# Antibody variants against a tail protein

The target is a tail protein, or possibly one domain of it: MKKTNTNTNSLINALLSRNKPTKVEIDGIDQPIYLRKITIGEQSALYKKVQTEEDTILNNSAYSILYSVCDENGEPMFTEADLPQIAQIDAGTVGELMDAIKKVNRFDEDEAELEKNS

The starting binder is an antibody Fv with heavy and light variable domains: VH: QITLKESGPTLVKPTQTLTLTCSFSGFSLSTKNIAVGWIRQPPGKALEWLALIDWDDDTSHTTSLKTRLTISKDTSKNQVVLTMTNMDPVDTATYYCARIKLNYLFGIIEDMIWGQGTTVTVSS VL: ELVLTQPPSVSAAPGQKVTISCSGSSSIVGYLGISWYQQLPGTAPKLLIYDNSRRPSGIPDRFSGSKSGTSATLGITGLQTGDEADYYCGTVGGNRVTLVFGGGTELTVL

Predicted complex (target, then binder):
Amino acid sequence: MKKTNTNTNSLINALLSRNKPTKVEIDGIDQPIYLRKITIGEQSALYKKVQTEEDTILNNSAYSILYSVCDENGEPMFTEADLPQIAQIDAGTVGELMDAIKKVNRFDEDEAELEKNS
Amino acid sequence: QITLKESGPTLVKPTQTLTLTCSFSGFSLSTKNIAVGWIRQPPGKALEWLALIDWDDDTSHTTSLKTRLTISKDTSKNQVVLTMTNMDPVDTATYYCARIKLNYLFGIIEDMIWGQGTTVTVSS
Amino acid sequence: ELVLTQPPSVSAAPGQKVTISCSGSSSIVGYLGISWYQQLPGTAPKLLIYDNSRRPSGIPDRFSGSKSGTSATLGITGLQTGDEADYYCGTVGGNRVTLVFGGGTELTVL
């Protein structure tokens, strides 16, 4: 197993590795879903889109799904080419996904929610 | 401690232009994701959002009053100004300014702190 | 466009629990963060709940919020006469940073 990449800043690599995928389950979906934290670069890019696009709430949800949904190794499952299909997901299902994404991206929680999904 | 205070005339005549100033302390409108908005409440009626300006100079206005409203900020003075043209007696209300903390990623209001409000009566 | 509908009034006795509903006119409420505000008589509104269920610092835990589908609910347990107020739900509306408020609910503690 490779340890730390010696040609790069080992502190940067350690910080990046903190973003490990979280496995979540959505009612009625057999396939496991993995979510990662949305990066500060991605948040900045989304804010710029909000400034220029009319359908902001829908775009926030679609881009949040695009940025957060990954495979078990943390690699993105979707690209921007998938946005038209992501936009076709019903609002109820998107709401459940967004609740899970919010949880992964926030540590603001009741004490009873300190335990993570496995 | 965050505080906001509304100031301006308390009585205007129909057709006149209302100018209200929100003076605030304890935060800067140059801080990312912070906005100041205006909300009004006619006597005995519900809250109605009017306009908002954020840290990045983006503004928004309620659709029904968009042509009558102008909102601007002076970050160095910690002030936001609302101008509303062509006042009518139905615009009689208490006008509030508020500091709003937003999360653009999820489209939510994370915090909102209101001023005490100023009552504006529109009458001949 | 987005309208939030609340009952005009609710009432309950001291010590009881009451709930106040907030129904959205559009399914987009399903992925919006609903906030709740208390307006005591003669005062400015105060934030009670944000993002459906989160309580700002200083808000007692007898105030709670939840959302299911396109409807949000504010719950108040252990009612006190000092809870008599108007309660509003609100959210970020569809386009850019627009705000939307419900019509308000008058709570009477009898």

Residues are numbered sequentially along each chain, without a standard antibody scheme. All structures and effects on binding described here come from computational prediction, and none is a laboratory measurement.

The site is mostly helical. In the starting design, heavy CDR-H2 meets target Y47 and Q51. From CDR-H3, heavy L105 rests against target I38, Q43 and L46, and heavy F106 against target M98, I101, K102 and N105. On the light chain, CDR-L1 covers target I57, A91 and V94, CDR-L2 faces target K102, R106 and D108, and CDR-L3 lies near the target loop from E53 to D55.

## 1. Heavy G107L

What happens when a glycine in CDR-H3 becomes leucine?

Result: With heavy G107L, predicted binding is stronger than for the starting design, and this variant becomes the running best. Glycine only grazes target N60, whereas leucine packs against target V50, T56, I57 and N60. Covering this largely nonpolar patch probably outweighs the loss of a hydrogen bond from the heavy Y104 backbone to target N60.

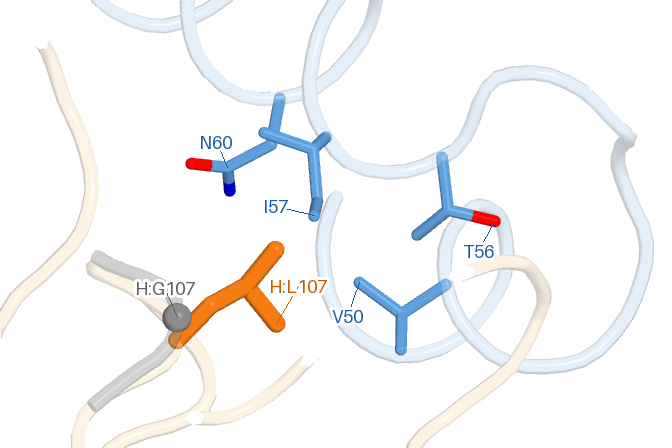
Heavy G107L is shown with target V50, T56, I57 and N60, with the old side chain in gray, the new one in orange and target residues in blue. Here and below, any dashes link polar atoms that lie close in one sampled model; a bond that most other predictions lack is treated as absent in the text.

## 2. Light G30E + Y31I

How do two neighboring substitutions in CDR-L1 fare together?

Result: Light G30E + Y31I comes out ahead in the prediction, and both substitutions are carried forward. Glycine only brushes target A91 and G95, while glutamate lies against A91 and G92. The smaller isoleucine keeps tyrosine's contacts with target A91 and V94 but gives up I57. A closer fit around target A91 may be responsible, though this variant alone cannot divide the credit.

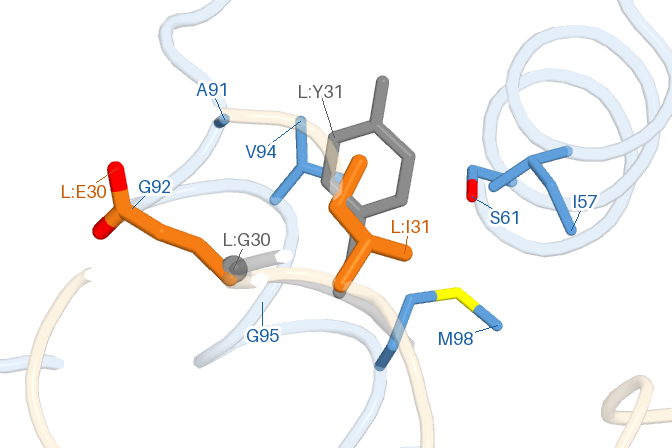
Light G30E + Y31I is shown with target residues including I57, A91, G92 and V94.

## 3. Heavy L107W

What does tryptophan do in place of the new CDR-H3 leucine?

Result: The modelled interface deteriorates with heavy L107W, so leucine stays. Tryptophan still touches target V50 and T56 but loses I57 and N60. In CDR-H2, heavy D54 loses a hydrogen bond to target Y47, and heavy D56 and D58 lose their packing against target Y47 and Q51, respectively. The rigid ring may be too bulky for a space that leucine fits, disturbing the neighboring loop.

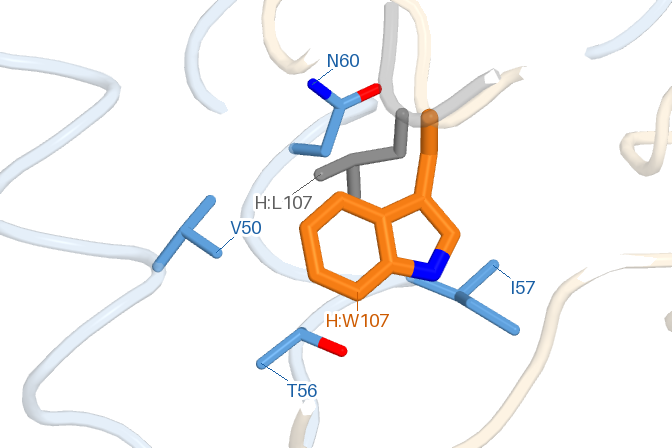
Heavy L107W is shown with target V50, T56, I57 and N60.

## 4. Light L32I

Does the branching of this CDR-L1 side chain matter?

Result: Light L32I leaves predicted affinity about the same, and the running best keeps leucine. Both isomers rest against target I57, suggesting that either shape serves for this hydrophobic contact.

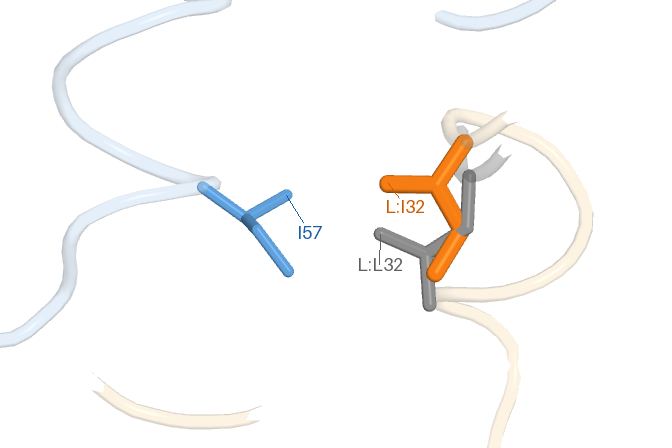
Light L32I is shown beside target I57.

## 5. Light I31L

What about the opposite exchange, one position earlier?

Result: Predicted affinity falls with light I31L, and isoleucine is retained. Leucine keeps target V94 but trades A91 for I57, while light E30 loses contact with target G92. Isoleucine, which branches closer to the backbone, may seat this part of CDR-L1 better against the helix carrying target A91 and G92.

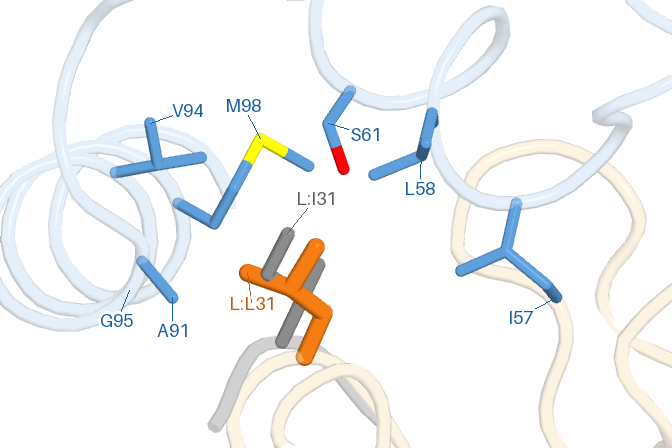
Light I31L is shown with target residues including I57, A91 and V94.

## 6. Heavy D56V

How does a nonpolar side chain compare with aspartate at this CDR-H2 position?

Result: Heavy D56V comes out about level in the prediction and is not adopted. Aspartate both touches target Y47 and hydrogen-bonds to it, while valine keeps only the packing. That bond may add little, perhaps because aspartate must shed water to form it.

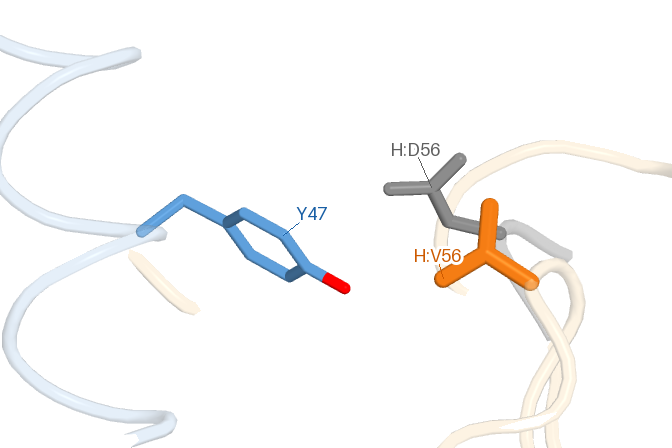
Heavy D56V is shown beside target Y47.

## 7. Light S27V

What follows when a CDR-L1 serine becomes valine?

Result: Predicted binding is essentially unchanged by light S27V, so serine remains. Valine settles against target A91, which serine scarcely reaches, and the heavy Y104 backbone regains its hydrogen bond to target N60. The contacts do not explain why these additions bring no benefit.

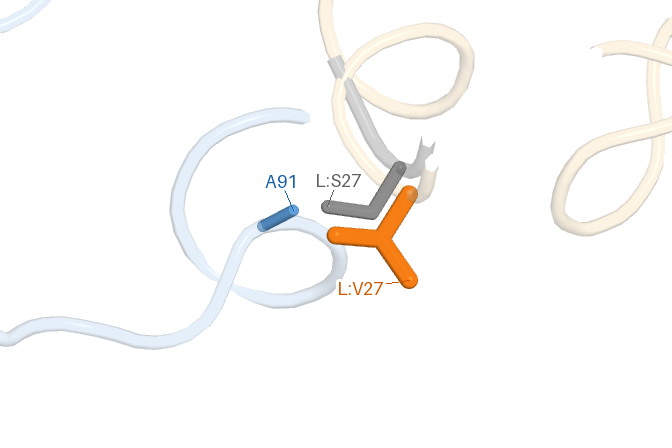
Light S27V is shown beside target A91.

## 8. Light N95Y

How does an aromatic ring in CDR-L3 fare beside the target's acidic loop?

Result: Light N95Y makes little difference to predicted affinity, and the running best stands. Asparagine skims target E53, E54, D55 and T56, whereas tyrosine leans on E54. A charged loop that interacts well with water probably offers the ring little hydrophobic reward.

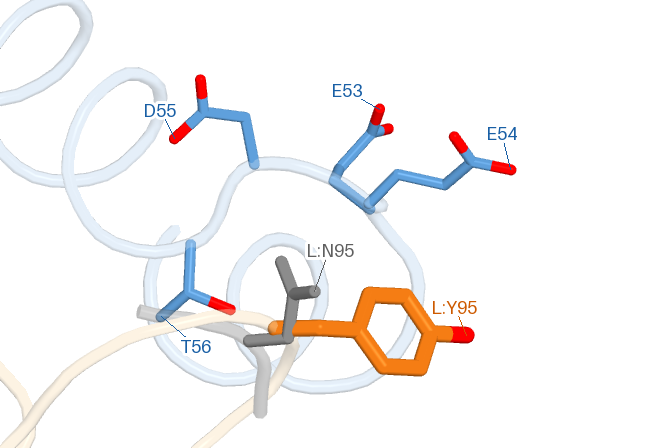
Light N95Y is shown with target E53, E54, D55 and T56.

## 9. Light G94Q

What is the effect of replacing a CDR-L3 glycine with glutamine?

Result: The modelled interface is about as good with light G94Q as without it, and glycine is kept. The backbone-to-backbone hydrogen bond with target T56 persists, and another forms with target I57. These bonds use main-chain atoms, which may be why the added side chain matters little.

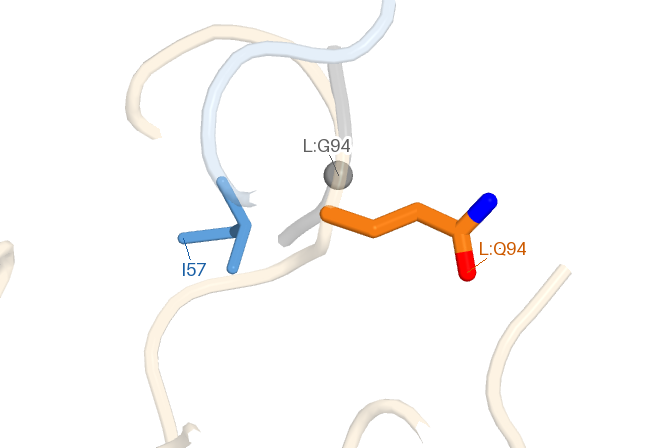
Light G94Q is shown beside target I57.

## 10. Light D51W + G94N

What happens when tryptophan in CDR-L2 is paired with asparagine in CDR-L3?

Result: Light D51W + G94N is expected to reduce affinity, and neither substitution is kept. Tryptophan replaces aspartate's salt bridge to target K102 with packing against K102 and F107. Asparagine preserves the backbone pairing with target T56, adds further hydrogen bonding there and touches target I57. Heavy Y104 also gains contact with target V50.

Since light position 94 tolerates glutamine, the lost salt bridge is the likelier cause, but neither substitution is tested alone.

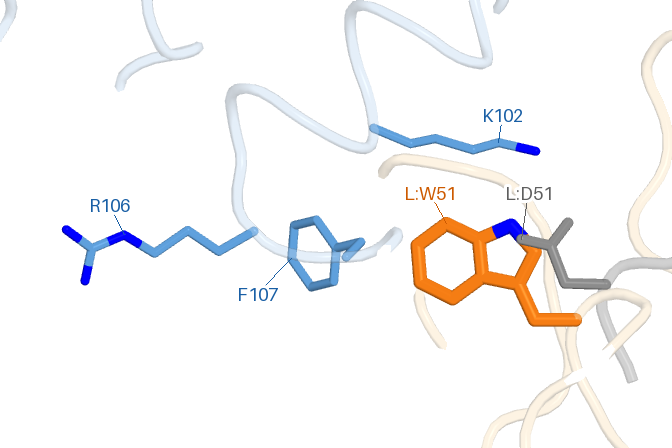
Light D51W is shown with target K102, R106 and F107.

## 11. Light G93A

Does an added methyl group at this CDR-L3 position change anything?

Result: Predicted affinity holds roughly steady with light G93A, which is not carried forward. Glycine and alanine both make only glancing contact with target I57, so the methyl group seems to cover little new surface.

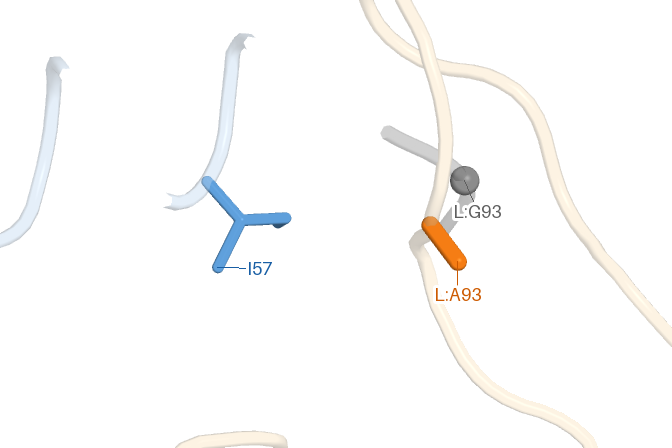
Light G93A is shown beside target I57.

## 12. Light E30G

What if light position 30 returns to glycine while light I31 stays?

Result: Light E30G comes out behind in the prediction, so glutamate remains. Packing against target A91 and G92 gives way to faint contact with A91 and G95. Farther off, target Y47 loses its hydrogen bond with heavy D54 and its packing with heavy D56. This reversal isolates light E30 and supports its contribution to variant 2, although the separate effect of light Y31I remains unknown.

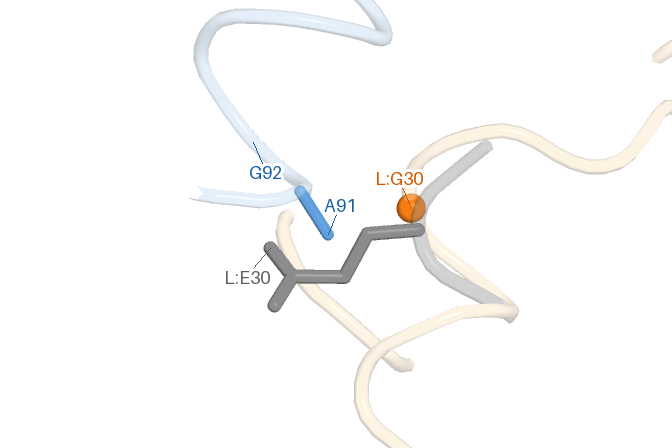
Light E30G is shown with target A91 and G92.

## 13. Heavy D58F

How does phenylalanine compare with another of the CDR-H2 aspartates?

Result: Predicted affinity rises with heavy D58F, which joins the running best. Before the substitution, aspartate hydrogen-bonds to target Y47 and touches Q51. Phenylalanine gives up that bond and lies against target V50 and Q51. Target V50 also gains contact with heavy Y104 while losing it with heavy L107. An aromatic ring probably suits this nonpolar part of the helix better than a carboxylate does.

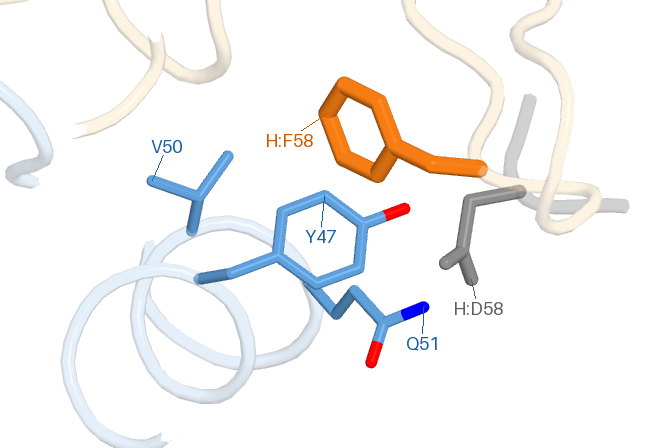
Heavy D58F is shown with target Y47, V50 and Q51.

## 14. Light E30S

What does a short, uncharged side chain do at light position 30?

Result: Light E30S is about even with the running best in the prediction, and glutamate is kept. Serine holds on to target A91 but not G92, and light R54 gains a salt bridge with target E109. Taken with the glycine variant, this suggests that reaching target A91 matters more than carrying a charge, though the new salt bridge may offset a loss.

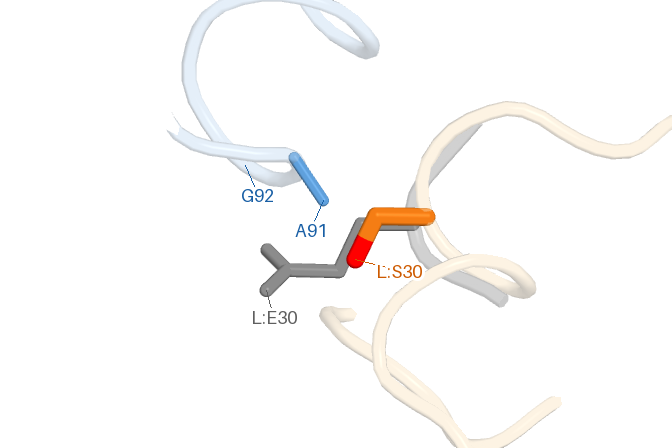
Light E30S is shown with target A91 and G92.

## The overall best design

Variant 13 is the best of the series, carrying heavy D58F + G107L and light G30E + Y31I. It comes out far ahead of the starting design in the prediction, and its interface is modelled with confidence.

Its sequence is: VH: QITLKESGPTLVKPTQTLTLTCSFSGFSLSTKNIAVGWIRQPPGKALEWLALIDWDDFTSHTTSLKTRLTISKDTSKNQVVLTMTNMDPVDTATYYCARIKLNYLFLIIEDMIWGQGTTVTVSS VL: ELVLTQPPSVSAAPGQKVTISCSGSSSIVEILGISWYQQLPGTAPKLLIYDNSRRPSGIPDRFSGSKSGTSATLGITGLQTGDEADYYCGTVGGNRVTLVFGGGTELTVL

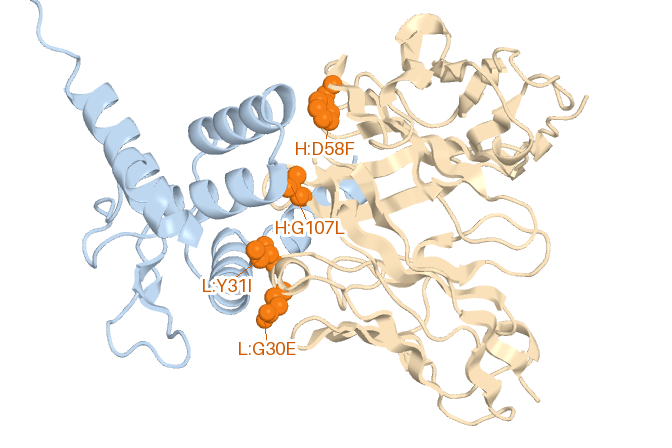
The whole final complex is shown with the target in pale blue, the binder in pale orange and the side chains that differ from the start as orange spheres.

## What this target wants from a binder

The predictions favor a hydrophobic CDR-H3 fitted to the target's helices. Leucine at heavy position 107 covers target T56, I57 and N60. Around it, heavy Y104 meets target Y47 and V50, heavy L105 meets target I38 and Q43, and heavy F106 and I108 meet the patch around target K102 and F107. These neighbors are never varied, so their importance is inferred from contacts alone. In CDR-H2, phenylalanine is preferred to aspartate at heavy position 58, beside target V50 and Q51.

On the light chain, the predictions favor a side chain at position 30 that reaches target A91, either glutamate or serine, and isoleucine over leucine at position 31, against target A91 and V94. Either isomer serves at light position 32. Light D51 is probably worth keeping opposite target K102, while the single substitutions tried in CDR-L3 bring no predicted gain.

The choices to avoid, by these predictions, are glycine or tryptophan at heavy position 107, glycine at light position 30, leucine at light position 31 and the pair light D51W + G94N. Added contact alone is an unreliable guide, and the clearest predicted gains come from nonpolar side chains sized to fit the surface around target V50 and I57.